Antibody Fv variants against a PadR family transcriptional regulator

A helix-borne glutamate stood out at the binding site on this PadR family transcriptional regulator from Actinomycetes, hydrogen-bonded by serine, histidine and tyrosine side chains of the starting antibody. All structures and binding effects described here were predicted, and none was measured.

Target sequence: MASIRLTRPTLEVLQVLLASTDDDPAWGLRICEEAALGSGTVYPILDRLTERGWIASQEEVVPHPGRPARRFYTLTGTGRKLAEEAVRSRLGQRGTPSPALGADA

Starting Fv: VH: QVQLVQSGAEVKKPGASVKVSCKASGYTFTSYSIHWVRQAPGQGLEWMGYIVARTGKTKYHQNFKDRVTMTRDTSISTAYMELSRLRSDDTAVYYCARVRKDGKYDEFFEYWGQGTTVTVSS VL: DIVMSQSPSSLSASVGDRVTITCKSSQSVYIEGEGANFLAWYQQKPGKSPKLLIYWASNLQSGVPDRFSGSGSGTDFTLTISSLQPEDFATYYCQQAGLIKTFGQGTKLEIK

Predicted starting complex, target first:
Amino acid sequence: MASIRLTRPTLEVLQVLLASTDDDPAWGLRICEEAALGSGTVYPILDRLTERGWIASQEEVVPHPGRPARRFYTLTGTGRKLAEEAVRSRLGQRGTPSPALGADA
Amino acid sequence: QVQLVQSGAEVKKPGASVKVSCKASGYTFTSYSIHWVRQAPGQGLEWMGYIVARTGKTKYHQNFKDRVTMTRDTSISTAYMELSRLRSDDTAVYYCARVRKDGKYDEFFEYWGQGTTVTVSS
Amino acid sequence: DIVMSQSPSSLSASVGDRVTITCKSSQSVYIEGEGANFLAWYQQKPGKSPKLLIYWASNLQSGVPDRFSGSGSGTDFTLTISSLQPEDFATYYCQQAGLIKTFGQGTKLEIK
């Protein structure tokens, strides 16, 4: 399994996902706004995180009128541990190349 | 009910700075961003940027990024916009704004402050 | 920045008229990951803060009369007032609501 490159944008997205809760769930535009990143950056990151099993997604059960159901993203158990380690490593390794992290069992 | 109440009018000289406040009530302040929009006399609306109330992270429009600083104080539910090195063409009404009530899902401004007139003149 | 161009810049109309204001964006305001057009319409009267009329291109904001409607997708959008009332005298703005938000230059509607 290919590892995930821990770029600064990826770490910003992971921080938003780590901060989300069931009562304050993460979706694409909330992630964009809170990370101050454009959708052209955030959605490919979400796709890669999904492909590598760090996050899962589900549609909004009761969508608001006049728009499609919103897709909520949640860290998997493995993904949360990897995301916490990635953010912690950033603090200890600032100024070094981002390490690759994999979710392989 | 959601309210955004801004500080009073300011008269400034060129080269000075102005700091406008926006006090929020009627909702959980840390759940929403505060955006700033200005309008020069007889002109349209110009988006300046936002601050994420929870984290303090900001995004500025490129036209302002070297002169604007947005901050907040979560203990008093208040956002601030400071614009430095003022010029006469910074004369405008400055608004703070927040997205709709169910707006964790929308990016459209339902709630606006009353506006703060900033006049920059010699 | 996505440039938002409104047409016309101003217009005069009589009470009871059907009024149409258009808004064109330099790039699509449709966000595929959200499945929606990030386009709003605001009304502003002199000395007042803007008032949200339409969100997601076609959804009527609560408390806005149903004579207002929005349509369009991608880059071309229209605000329609089906039967103009005296209180509709105002300036109207479209807005794209991506991360970097931009407004149209405004359309001033004068009641004849």

Antibody residues are marked HC (heavy chain) or LC (light chain) and numbered sequentially along each chain. Each variant was compared with the parent sequence, meaning the best design up to that point.

HC Y50F with HC D106E reduced predicted binding. In CDR-H2, HC Y50 had hydrogen-bonded to the backbone of target E33; phenylalanine, lacking the hydroxyl, only rested against target E33 and A36. HC D106 had merely grazed target R70, and glutamate there made no lasting contact. The lost hydrogen bond was a plausible cause, although the edits were not separated.

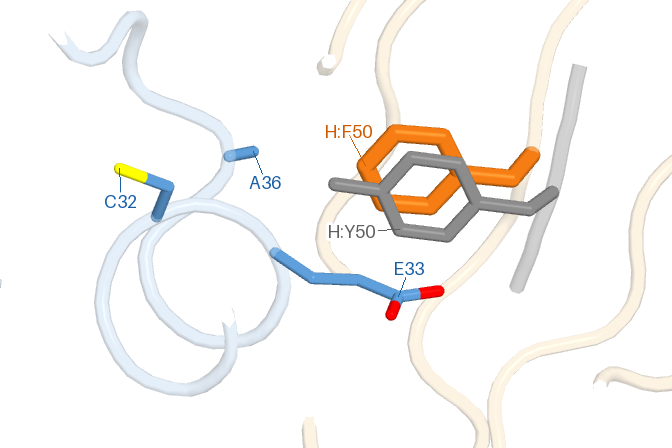
HC Y50F near target C32, E33 and A36, with the old side chain gray, the new one orange and target residues blue. Each close-up shows one of several predicted models, with close polar atoms joined by dashes; the discussion ignores those that don't recur across predictions.

With HC Y50K, predicted affinity fell sharply. The complex could not be modelled reliably, but the result suggested that a positive charge near target E33 was no substitute for the tyrosine's ring and hydroxyl.

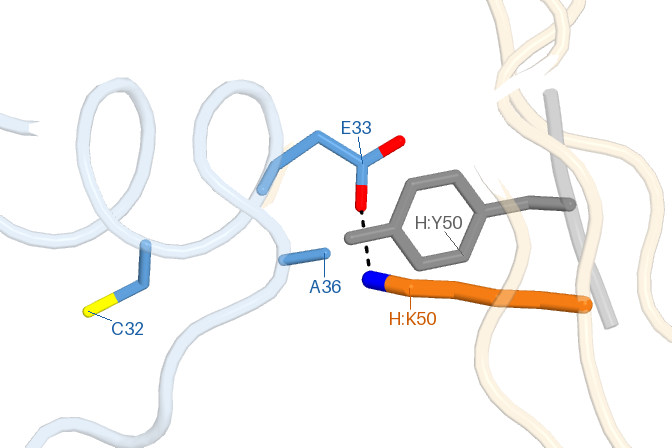
HC Y50K beside target C32, E33 and A36.

HC D102Y, in CDR-H3, left predicted binding about the same and was not kept. Tyrosine lay against target H64 as aspartate had, so this contact appeared to accept quite different side chains.

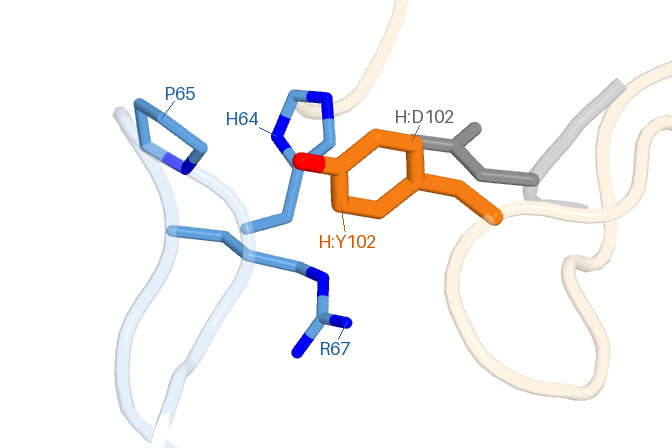
HC D102Y with target H64, P65 and R67.

The pair HC R54K and HC K59F was expected to hurt binding. In the parent sequence, HC R54 formed a salt bridge with target E34 while lying near the like-charged target R30, and HC K59 touched target A36. The variant had no dependable structure to show which edit mattered.

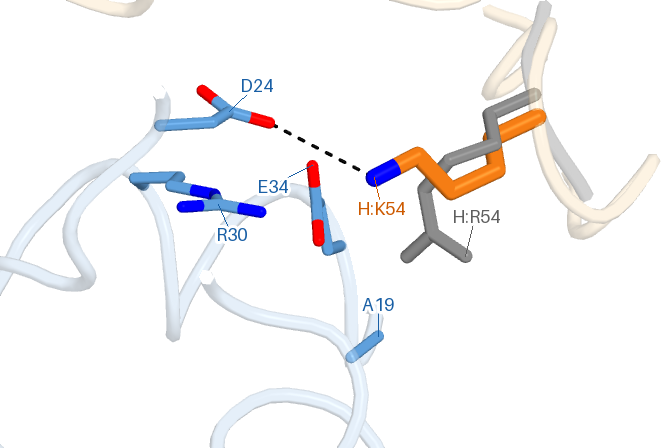
HC R54K among target A19, D24, R30 and E34.

Combining HC K104Q with LC N59S made little difference to predicted affinity, and neither edit was retained. The glutamine gave up a salt bridge to target D24 and a backbone hydrogen bond to target R70, while the serine lost a hydrogen bond to the backbone of target P65. These polar contacts with target loops apparently added little overall.

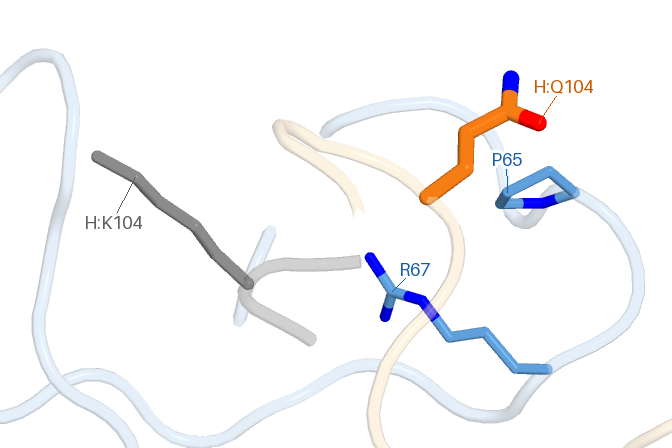
HC K104Q near target P65 and R67, with the old binder laid onto the new pose.

LC A36K greatly reduced predicted binding. This CDR-L1 alanine had just brushed target P68. A long, charged side chain may not have fitted there, but the variant's placement was too uncertain to tell.

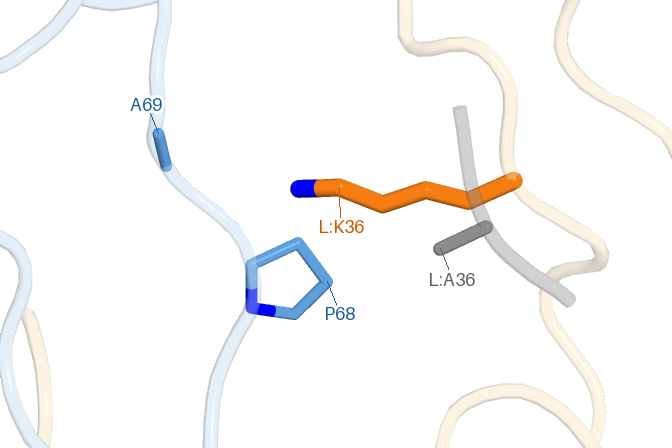
LC A36K beside target P68 and A69.

When HC Y50R accompanied LC L99Q, predicted affinity fell steeply. The edits removed the tyrosine that bonded to target E33 and a leucine that lay against target L37, and no reliable model emerged. The result echoed HC Y50K, although the polar glutamine could also have contributed.

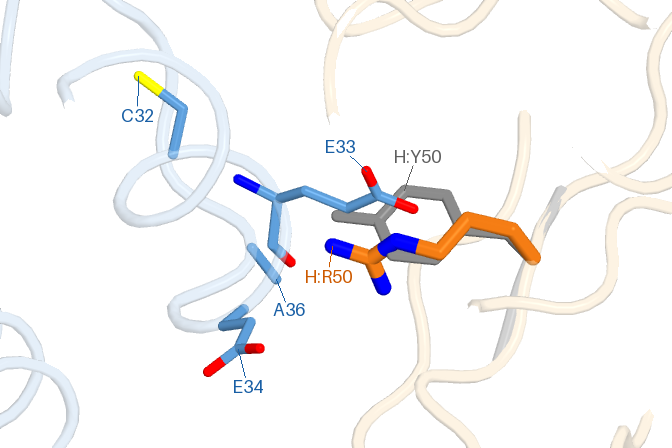
HC Y50R near target C32, E33, E34 and A36, with the variant laid onto the earlier design's pose.

The charge reversal LC E34R left predicted binding essentially unchanged and was set aside. Glutamate had packed against target W27 and L29, hydrogen-bonded to target Y43 and the L29 backbone, and formed a salt bridge with target R70. Arginine still touched target L29 and gained packing and a hydrogen bond at the backbone of target P68. That may have offset both the losses and its closeness to the positive target R67 and R70.

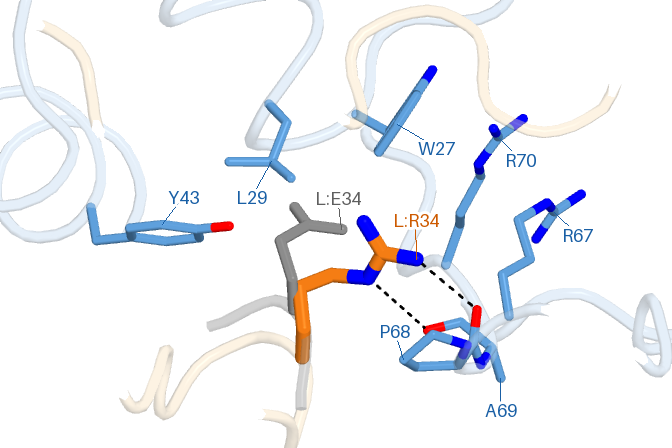
LC E34R with target W27, L29, Y43, R67, P68 and R70.

LC E34A together with LC F38Y lowered predicted affinity. Alanine could not supply the glutamate's polar contacts, and tyrosine added a hydroxyl to a ring that had rested on the nonpolar target L29. Either could have been costly, and the model was too uncertain to distinguish them.

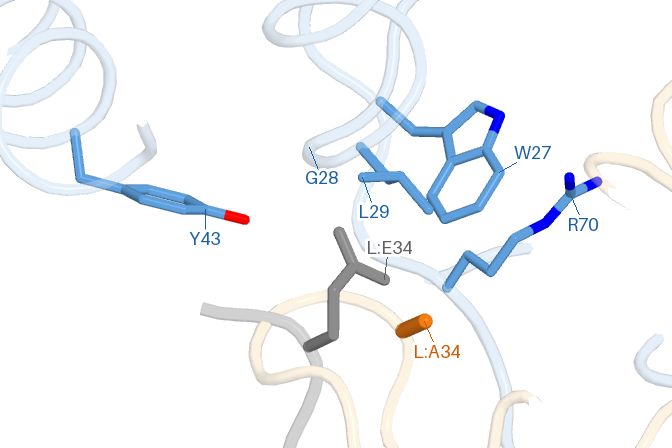
LC E34A with target W27, G28, L29, Y43 and R70.

LC G33R with LC N59T improved predicted binding, and this variant became the parent sequence. Where glycine had hardly reached target Y43, arginine lay against it and formed a salt bridge with target D47. Threonine stayed against target G66, and the hydrogen bond moved from the backbone of target P65 to that of G66. The new charge pair offered a reasonable explanation, but neither edit was tried alone.

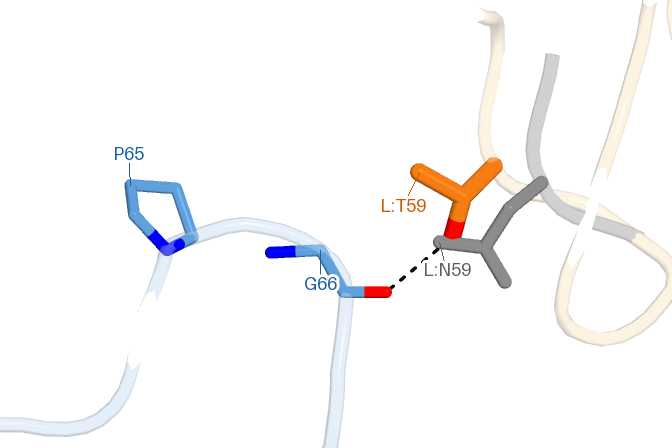
LC N59T beside target P65 and G66.

After HC Y105H, predicted affinity held about level, so tyrosine stayed. In the new parent sequence, this CDR-H3 tyrosine touched target P25, W27 and R70 and made a backbone hydrogen bond with R70. Histidine kept only the packing on target R70, while HC K104 picked up target P25, suggesting that the larger ring was dispensable.

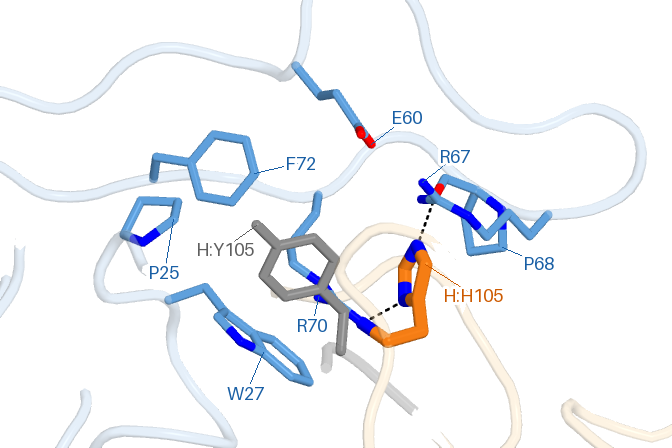
HC Y105H among target P25, W27, R67, R70 and F72.

HC V52K was expected to hurt binding badly. The compact CDR-H2 valine had sat against target E34. Lysine offered a complementary charge but yielded no trustworthy model, perhaps because it was too long for the space.

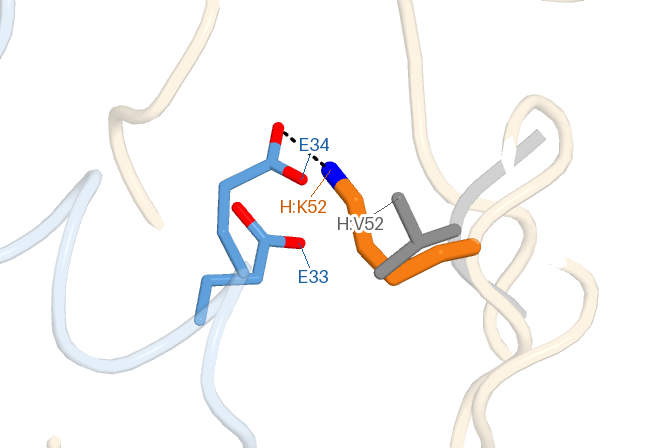
HC V52K next to target E33 and E34.

At the same position, HC V52H reduced predicted binding. Histidine still touched target E34 and even added a hydrogen bond to it, so the contacts did not explain the loss. Both replacements were consistent with a preference for a small nonpolar residue.

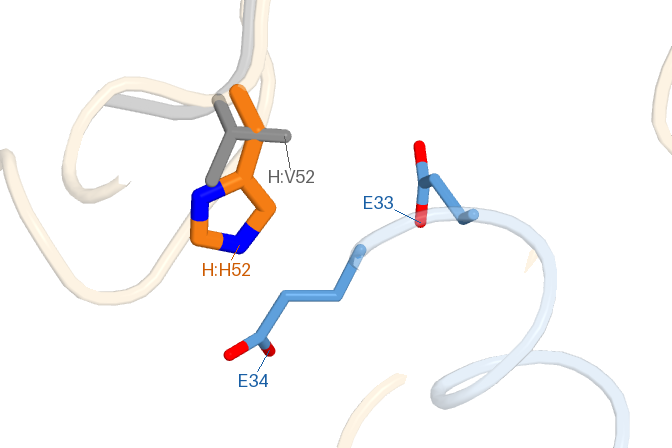
HC V52H next to target E33 and E34.

HC G103L had no clear effect on predicted affinity and was not carried forward. Glycine had made no persistent contact, and leucine only skimmed target W27, probably burying too little surface to matter.

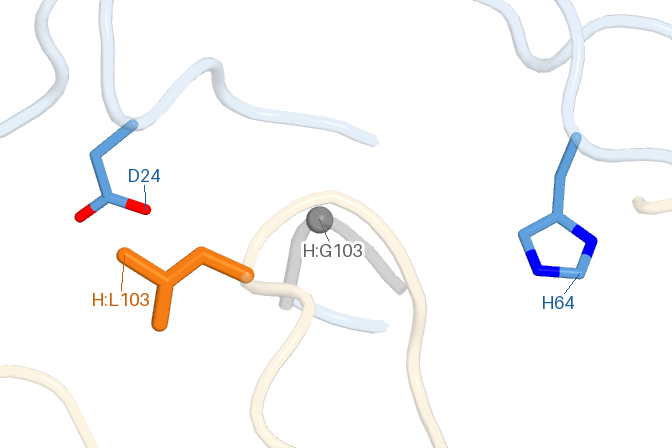
HC G103L near target D24 and H64.

With HC Y105K, predicted affinity rose, and the edit entered the parent sequence. Lysine gave up the ring's packing but kept the backbone hydrogen bond with target R70 and formed salt bridges with target D24 and E34, despite the nearby target R30. Its neighbour HC K104 also settled against target P25 and F72. Reaching the acidic residues, which neither tyrosine nor histidine had done, was the likely advantage.

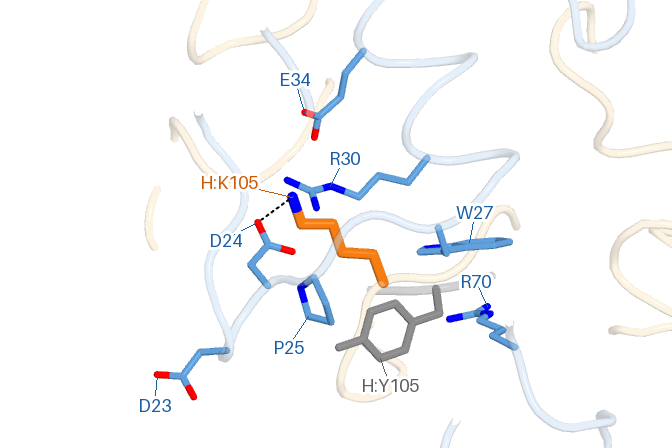
HC Y105K among target D24, P25, W27, R30, E34 and R70.

A variant carrying HC D102E and LC R33Y showed reduced predicted binding. By now HC D102 formed a salt bridge with target R67 and a backbone hydrogen bond with target H64; the longer glutamate lost both, though it kept other contacts with H64. LC Y33 still lay against target Y43 but could not form the salt bridge with target D47. Either lost charge pair might have been responsible.

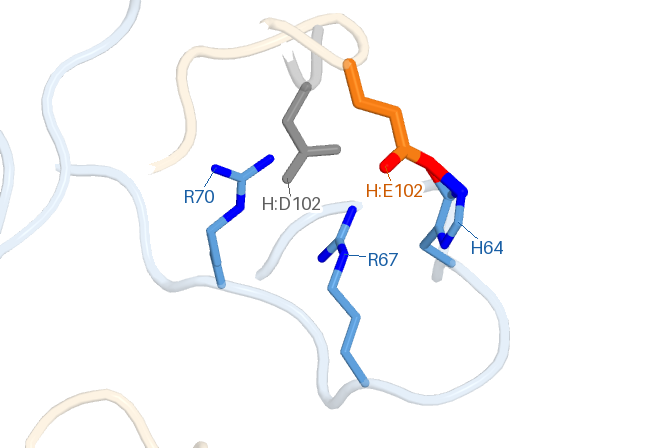
HC D102E with target H64, R67 and R70.

HC K104Y was expected to help binding and was kept. Lysine had touched target P25 and F72. Tyrosine retained those contacts, spread onto target W27, R67 and R70, and hydrogen-bonded to R67. A neutral ring probably suited this aromatic, arginine-lined patch better than a positive charge did. Glutamine had brought no predicted gain in an earlier parent sequence, hinting that removing the charge was not enough.

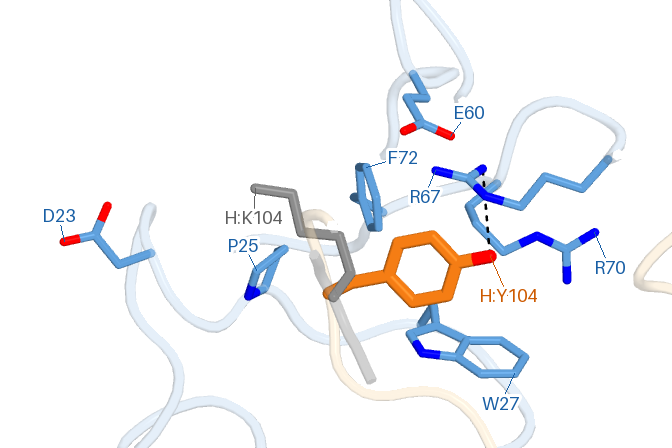
HC K104Y among target P25, W27, R67, R70 and F72.

The best design overall carried HC K104Y, HC Y105K, LC G33R and LC N59T, and its predicted binding was far better than that of the starting Fv.

Final Fv: VH: QVQLVQSGAEVKKPGASVKVSCKASGYTFTSYSIHWVRQAPGQGLEWMGYIVARTGKTKYHQNFKDRVTMTRDTSISTAYMELSRLRSDDTAVYYCARVRKDGYKDEFFEYWGQGTTVTVSS VL: DIVMSQSPSSLSASVGDRVTITCKSSQSVYIEREGANFLAWYQQKPGKSPKLLIYWASTLQSGVPDRFSGSGSGTDFTLTISSLQPEDFATYYCQQAGLIKTFGQGTKLEIK

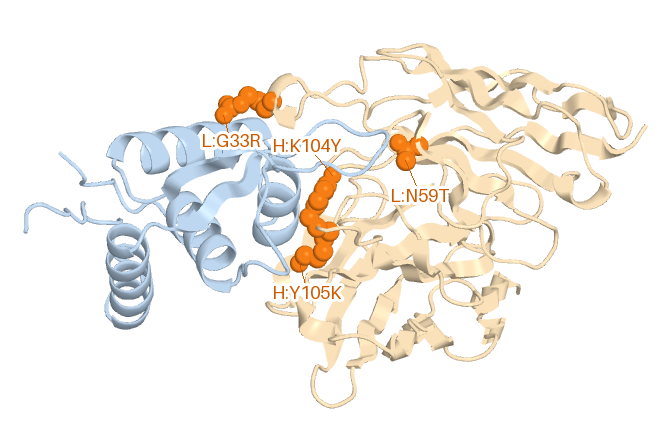
The whole final complex, with the target pale blue, the binder pale orange and side chains that differ from the start as orange spheres.

The predictions favored a binder that held target E33 through hydrogen bonds from HC S33, H35 and Y50, with compact HC V52 against target E34. In CDR-H3, they favored tyrosine at HC 104 for the patch around target P25, W27, R67, R70 and F72, and lysine at HC 105 for target D24 and E34. On the light chain, the preferred combination placed LC R33 by target Y43 and D47 and LC T59 by target G66, although those edits were introduced together. LC E34 and F38 covered the surface around target W27 and L29, with arginine also tolerated at LC 34.

The predictions weighed most clearly against lysine at HC 50, HC 52 or LC 36, and against histidine at HC 52. Other replacements of HC Y50 also fared poorly, though only paired edits tested them. A nearby acidic residue was therefore not reason enough to add a positive charge: the favored lysine and arginine edits were those whose modelled side chains reached a carboxylate.